The target is a B12-binding domain-containing protein from Methanosarcinales.

Target sequence: MPPDIVLFNPMPVKHSVAVVNKMTTSLQVPLVNIPLSLLALARMVMGDFTVTIINAPVDANYTDMILKACRDALCFGVSSMTCYQIRDGLNVSAAVNEQYPDLPVIWGGYHPTTQPEQTLANPNIDIVVRGQGEITFREVVERLHSGETLDGVRGVSYKSDKAETSEQPKGLSYSIPS

Starting binder, a 71-residue minibinder: SLAPGEEERVLFILPIGMSEEEKEAKKAKIRALLEKYPDNKKAQVELKFLIDFVDNPPPNVRLIFHLQITN

Predicted structure:
């Protein structure tokens, strides 16, 4: 079986969701929350890998779903497109790291792109994909699968044994803000 | 039907390698929602998109998400 890649779109903070719902109760709310940005990442690797995408479903124990999916995974990716998703993303990343200490945790999206050193300072995040992440994500996955270092991969920041952060050349970074 | 401001949230799982029977079961659930909210134009457009997506899903991709419908 090809290795599985688990991608997660975290739940935003309850306050911001409640405020939006209250303000728009007389208007249409988006009904189908297919995570198109995560599908775009999946399309880069789905020819060689299986991808499980979990868009934090309401009224489900998605942490348990993620932990089950990560059992045989190559990596776990979190898309933090807003600052309101950081808390949930960190909580799930901590649970994943606790159960699978060797599983790489990758973060991408708006916040990791603008604050890569702050993002990497978190003990449960190993790799930050900066900018438009589709090509960078594919390169990261390929390097993890082959057991090669991430040195030279454009648009990635990652931890080393002797430092809290490393950065790739800035001119190679892209942003995917969707 | 929902009262004004009420929400319906439905967990949706699209596994890898659905048989034609499994695809029809998922589409039947979506069609029931289409019939339940005939005057919700956004639901009509987005649920019809989801039906087409179920018919031709990306290979090797498992999706777990929710549908959120308000009146």
């Amino acid at each position: 079986m090809p290795p599985d890649i688990v991608l997660f779109n975290p739940m935003p903070v309850k306050h911001s969701v409640a405020v939006v719902n209250k303000m728009t109760t007389s208007l249409q709310v988006p009904l189908v929350n297919i995570p198109l940005s995560l599908l775009a990442l999946a399309r880069m690797v789905m020819g060689d890998f299986t991808v499980t995408i979990i868009n934090a479903p309401v009224d489900a124990n998605y942490t348990d779903m993620i932990l089950k999916a990560c059992r045989d995974a190559l990596c776990f990716g979190v898309s933090s497109m807003t600052c309101y998703q950081i808390r949930d993303g960190l909580n799930v990343s901590a649970a994943v790291n606790e159960q699978y200490p060797d599983l790489p945790v990758i973060w991408g999206g708006y916040h990791p792109t603008t604050q890569p050193e702050q993002t990497l300072a978190n003990p449960n995040i190993d790799i930050v994909v900066r900018g438009q992440g589709e090509i960078t994500f594919r390169e990261v996955v390929e390097r993890l699968h082959s057991g090669e270092t991430l040195d030279g991969v454009r648009g990635v920041s990652y931890k080393s044994d002797k430092a809290e952060t490393s950065e790739q050349p800035k001119g190679l970074s892209y942003s995917i803000p969707s | 039907s929902l009262a004004p401001g009420e929400e319906e949230r439905v967990l949706f799982i699209l596994p890898i390698g659905m048989s034609e029977e499994e695809k029809e079961a998922k589409k039947a659930k979506i069609r029931a929602l289409l019939e339940k909210y005939p005057d919700n134009k956004k639901a009509q457009v987005e649920l019809k998109f989801l039906i087409d997506f179920v018919d031709n899903p990306p290979p090797n991709v498992r999706l777990i998400f929710h549908l959120q419908i308000t009146n």

The binder's second strand pairs, backbone to backbone, with the target strand running from Val51 to Asn55. Its second helix lies against target Pro30, Leu31, Val32 and Leu39, and the loop between them covers target Met46. Every structure and binding outcome here is predicted, and none is measured.

Each round changes the best design so far and is compared with it.

## Round 1

Problem: What does p.Ile64Thr do in the binder's second strand?

Solution: Predicted affinity is much lower. Ile64 pairs with target Ile53 and Asn55 and rests against Ile54. The variant has no reliable placement, perhaps because threonine offers less hydrophobic surface. Ile64 stays.

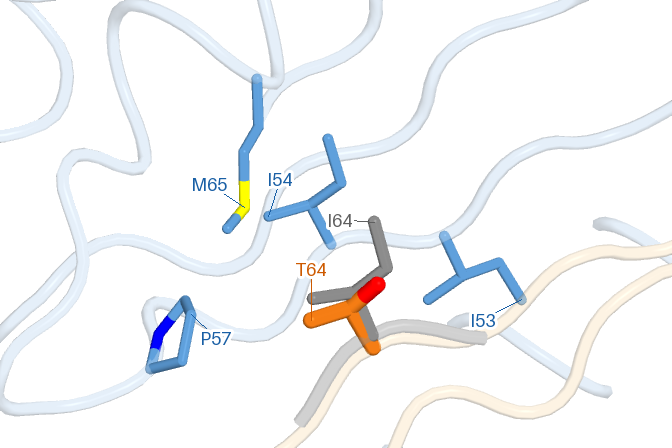
p.Ile64Thr overlaid on the earlier pose, with the old side chain gray, the new one orange and target Ile53, Ile54, Pro57 and Met65 blue. The close-ups each come from a single predicted structure, whose polar contacts are dashed; the text counts only contacts that most of the models share.

## Round 2

Problem: How does p.His66Gln fare further along that strand?

Solution: The variant is expected to be a stronger binder. His66 touches target Pro57 and Val58. Flexible glutamine keeps the Pro57 contact and hydrogen-bonds to the Val58 backbone, which may help. The change is kept.

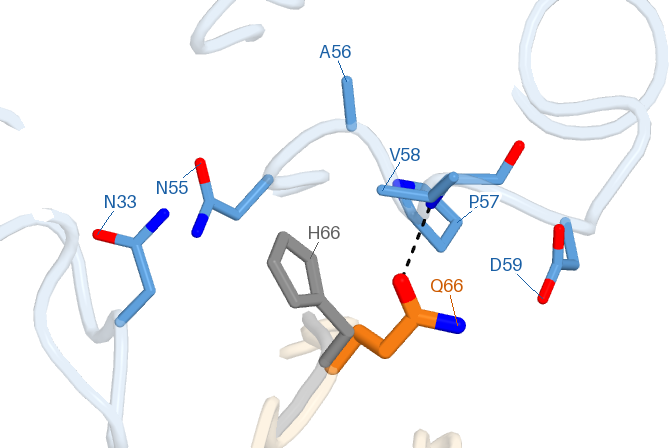
p.His66Gln near target Pro57 and Val58.

## Round 3

Problem: What follows from p.Ile64Asn?

Solution: A much weaker binder is expected, with no dependable pose. Asparagine is polar and forms strands poorly, so it probably suits neither the backbone pairing nor target Ile54. It is dropped.

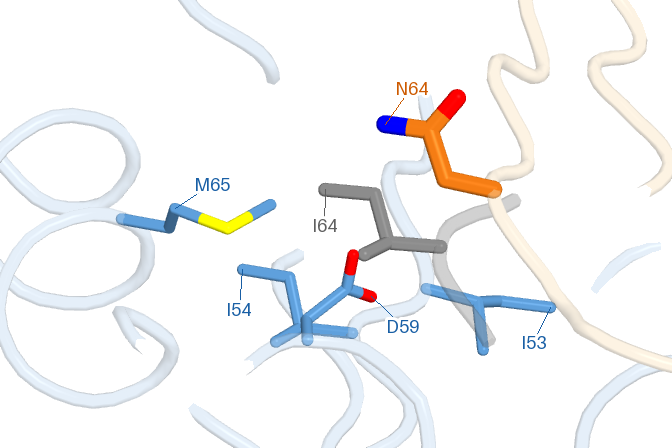
p.Ile64Asn near target Ile53 and Ile54.

## Round 4

Problem: What does p.Val61Glu do at the start of the binder's second strand?

Solution: Predicted affinity is far lower, and the pose is uncertain. Val61 nestles against target Met46 and Ile53, where burying a charge is probably costly. Valine stays.

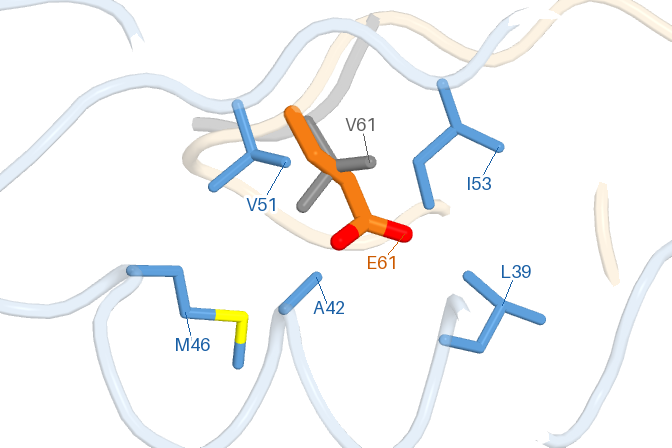
p.Val61Glu overlaid on the earlier pose, near target Met46 and Ile53.

## Round 5

Problem: How do p.Arg62Gln and p.Gln66Ala fare together?

Solution: Predicted affinity is about the same. Like arginine, Gln62 pairs with target Val51 and Ile53 and hydrogen-bonds to Thr52. Ala66 still touches target Pro57 but loses the Val58 hydrogen bond, suggesting that bond is dispensable here. Neither change is kept.

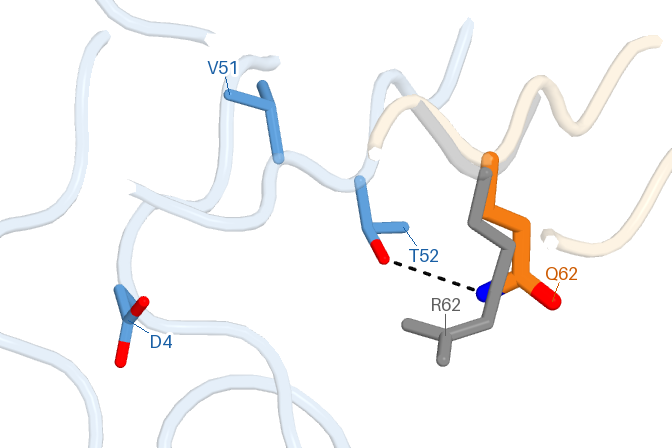
p.Arg62Gln near target Val51 and Thr52.

## Round 6

Problem: What happens with p.Gln66Leu?

Solution: This is expected to be a much weaker binder. Leucine touches target Pro57 and Val58 without the hydrogen bond, and binder Val61 loses target Ile53. Alanine also lacks that bond, so leucine's branched bulk may be the trouble. Gln66 stays.

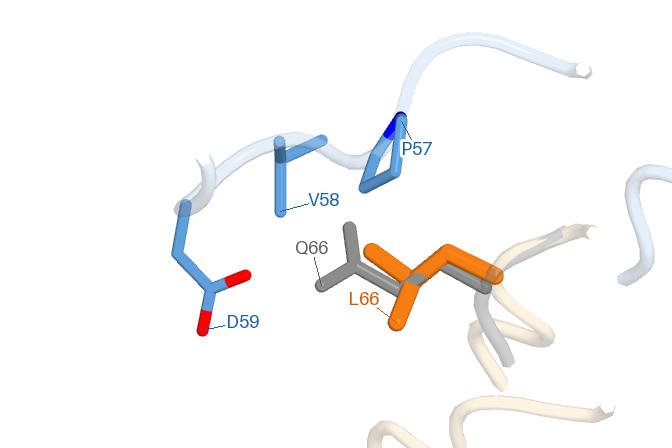
p.Gln66Leu near target Pro57 and Val58.

## Round 7

Problem: What comes of p.Leu47Trp in the binder's second helix with p.Asn60Ile in the following loop?

Solution: Predicted affinity is much lower, with no trustworthy pose. Leu47 has no consistent target contact, while Asn60 hydrogen-bonds to the backbones of target Met46 and Val51. Tryptophan's bulk or the lost amide could be responsible, and both changes are dropped.

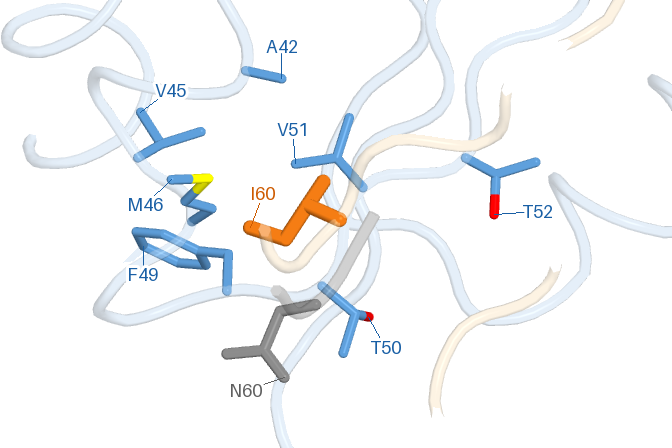
p.Asn60Ile overlaid on the earlier pose, near target Met46, Thr50 and Val51.

## Round 8

Problem: How does p.Ile64Gln fare?

Solution: A far weaker binder is expected, without a settled pose. Glutamine is longer than threonine or asparagine but also polar, suggesting that target Ile54 needs a hydrophobic partner. Isoleucine stays.

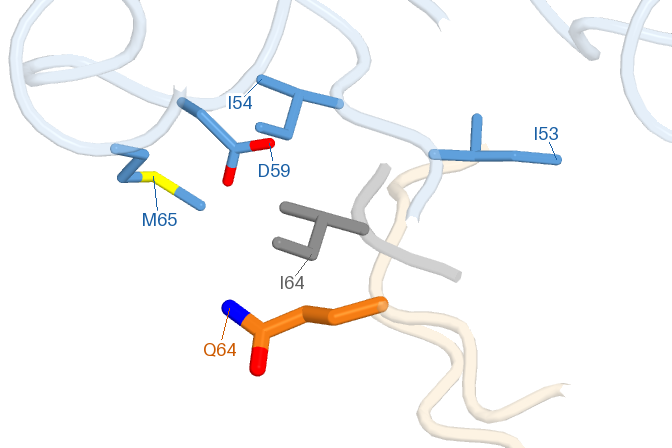
p.Ile64Gln near target Ile53 and Ile54.

## Round 9

Problem: What do p.Val61Phe and p.Ile64Thr do together?

Solution: Predicted affinity is far lower, and no reliable pose emerges. Phenylalanine might crowd valine's place against target Met46 and Ile53, but Thr64 alone has this effect in round 1, so the ring cannot be judged. Both are dropped.

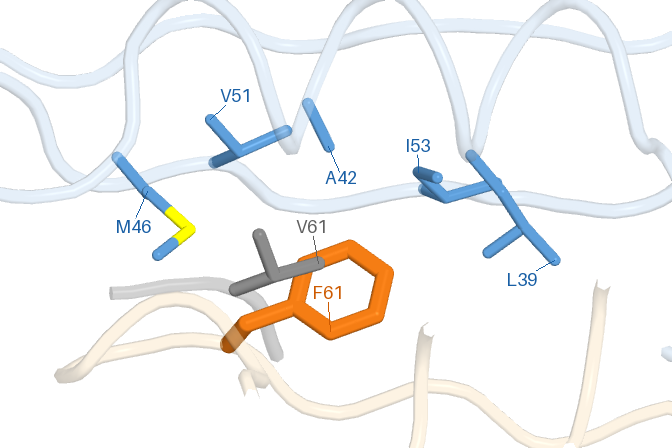
p.Val61Phe near target Met46 and Ile53.

## Round 10

Problem: What does p.Glu46Pro do in the binder's second helix?

Solution: Predicted affinity hardly moves. Glu46 touches target Leu31 and Val32 and hydrogen-bonds to the Leu31 backbone, whereas proline only grazes Pro30. Those contacts seem dispensable, although proline usually strains helices. Glu46 stays.

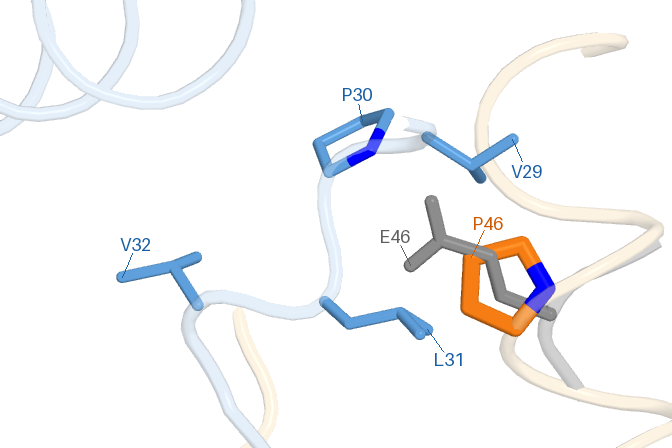
p.Glu46Pro near target Pro30, Leu31 and Val32.

## Round 11

Problem: How does p.Ile16Val, in a binder loop, fare with p.Val61Met?

Solution: The variant is expected to be a weaker binder. Shorter Val16 nearly loses target Thr50. Longer Met61 keeps target Ile53 but trades Met46 for Leu39, and binder Pro59 also loses Met46. Either change could loosen the fit, and neither is kept.

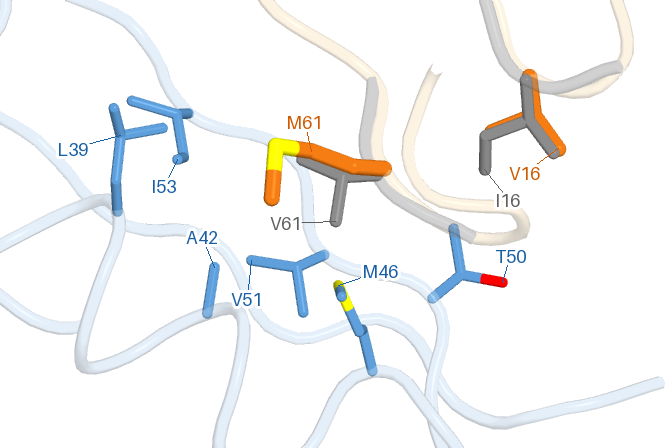
p.Val61Met and p.Ile16Val near target Leu39, Met46, Thr50 and Ile53.

## Round 12

Problem: What follows from p.Lys42Val, in the binder's second helix, with p.Arg62Gln?

Solution: Predicted affinity is higher. Lys42 touches target Pro30 and hydrogen-bonds to the Val29 backbone, while valine meets Gln28 instead. Gln62 preserves arginine's contacts. Each change removes a positive charge, but the contacts do not explain the gain, and neither is tested alone. Both are kept.

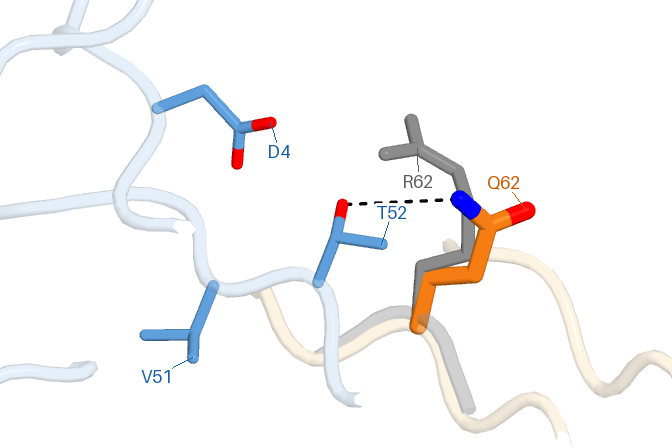
p.Arg62Gln near target Val51 and Thr52.

## Round 13

Problem: What does p.Val42Tyr do?

Solution: Predicted affinity is essentially unchanged. The ring lies on target Val29 and Pro30 in place of valine's Gln28 contact, suggesting that this position tolerates different sizes. Val42 stays.

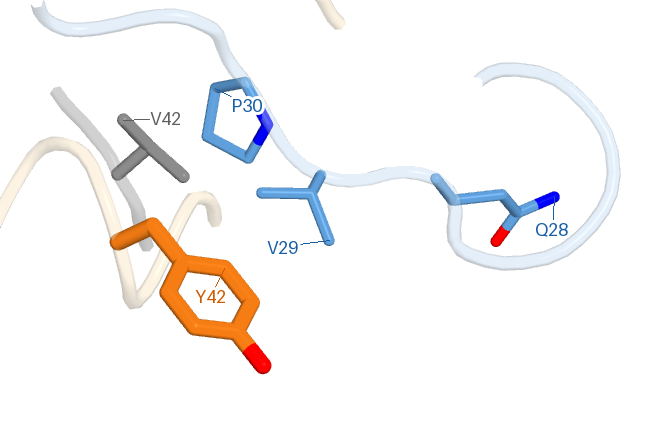
p.Val42Tyr near target Gln28, Val29 and Pro30.

## Round 14

Problem: What happens with p.Phe65Tyr in the binder's second strand?

Solution: A much stronger binder is expected. Phe65 only brushes target Asn33, Ile34 and Asn55, whereas tyrosine settles against Pro35 and Asn55. The pose shifts: binder Leu11 moves from target Pro57 to Tyr62, binder Phe49 gains target Pro35, and binder Arg9 loses its salt bridge to target Asp59. The added hydroxyl may favor this new seating. Tyr65 is kept.

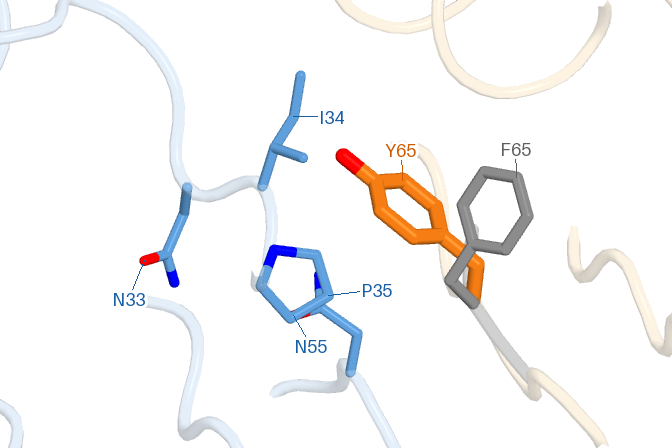
p.Phe65Tyr near target Pro35 and Asn55.

## Round 15

Problem: How does p.Phe53Val fare in the binder's second helix?

Solution: Predicted affinity is much lower. Phe53 reaches target Leu39, while valine makes no lasting contact. Binder Leu11 also loses target Tyr62, and binder Gln66 stops pairing with target Asn55, so the ring may support the whole arrangement. Phe53 stays.

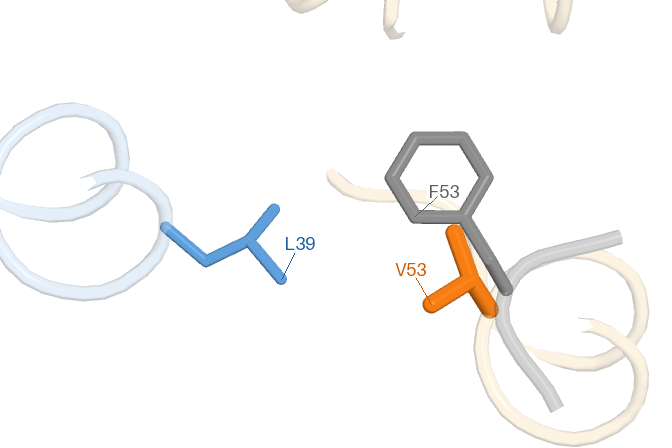
p.Phe53Val near target Leu39.

## Round 16

Problem: What comes of p.Pro58Phe, in the loop before the binder's second strand, with p.Gln62Asn?

Solution: The variant is expected to bind about as well. Phe58 extends proline's contact with target Met46 to Leu39 and Arg43, but binder Phe53 loses Leu39, possibly an even exchange. Asn62 retains the strand pairing and the hydrogen bond to target Thr52. Neither is kept.

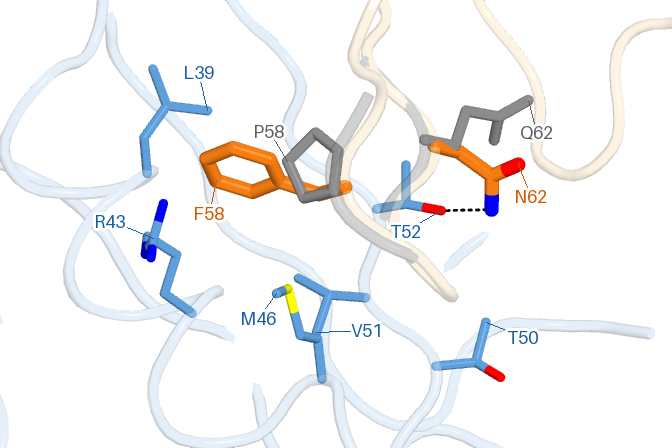
p.Gln62Asn and p.Pro58Phe near target Leu39, Arg43, Met46 and Thr52.

## Round 17

Problem: What do p.Phe49Glu, in the binder's second helix, and p.Leu63Tyr, in its second strand, do together?

Solution: A far weaker binder is expected, with no credible pose. Phe49 covers target Ile34, Pro35 and Leu39, and Leu63 touches target Ile53. A charge on that hydrophobic patch or crowding by tyrosine could explain it. Both are dropped.

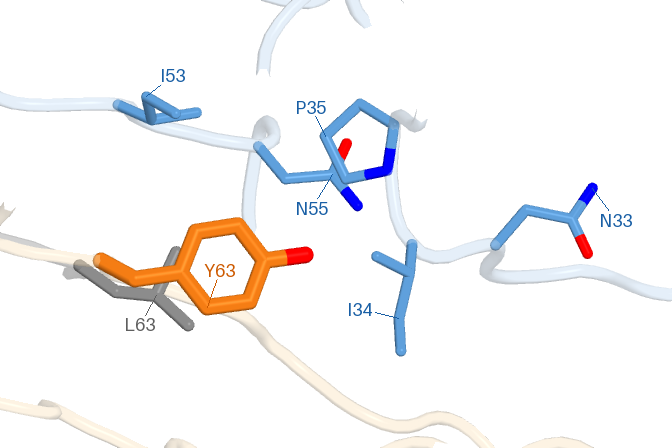
p.Leu63Tyr near target Ile34, Pro35 and Ile53.

## Round 18

Problem: How does p.Glu7Asp fare in the binder's first strand?

Solution: Predicted affinity stays about level. Shorter aspartate still touches target Lys14 but loses glutamate's salt bridge to it, which therefore seems to add little. Glu7 stays.

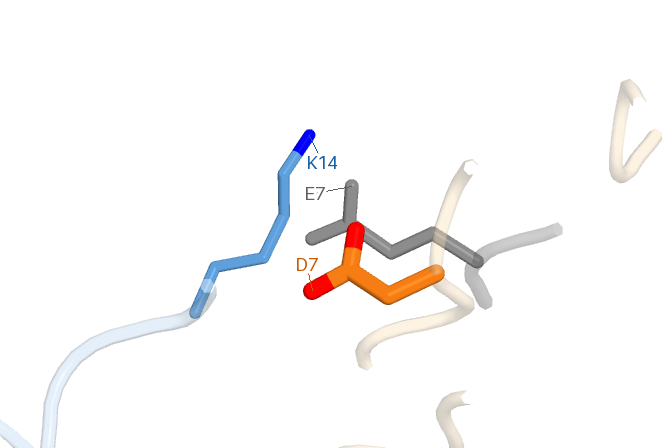
p.Glu7Asp near target Lys14.

## What the target wants

The best design overall comes from round 14 and carries p.Lys42Val, p.Arg62Gln, p.Phe65Tyr and p.His66Gln. Its predicted affinity is much higher than the starting binder's, and its interface is modelled with confidence.

Final sequence: SLAPGEEERVLFILPIGMSEEEKEAKKAKIRALLEKYPDNKVAQVELKFLIDFVDNPPPNVQLIYQLQITN

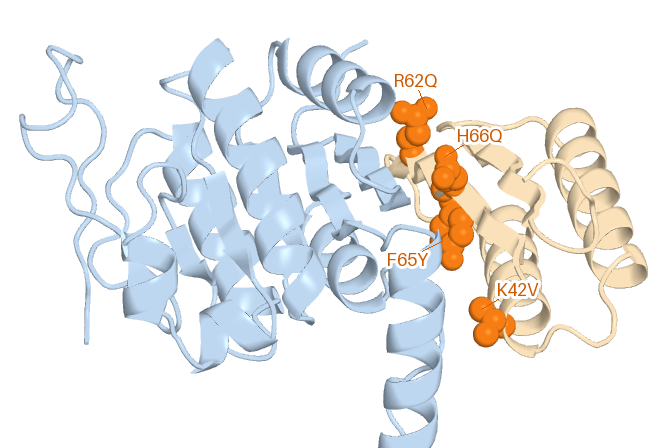
The final complex, with the target pale blue, the binder pale orange and the changed side chains as orange spheres.

The predictions favor a binder strand paired along target Val51 to Asn55 and supported by hydrophobic side chains. That means compact Val61 against target Ala42, Met46 and Ile53, and Ile64 against target Ile54 and Met65. They favor Tyr65 beside target Pro35 and Asn55, and polar Gln66, which in the final pose hydrogen-bonds to target Tyr62. In the binder's helix, aromatic Phe53 meets target Leu39, alongside Phe49.

Binder positions 7, 42, 46, 58 and 62 appear more forgiving. Asn60, Phe49 and Leu63 are prudent to keep, though each is changed only as part of a pair. The predictions argue against polar residues at binder position 64, glutamate at 61, leucine at 66 and shrinking Phe53 to valine.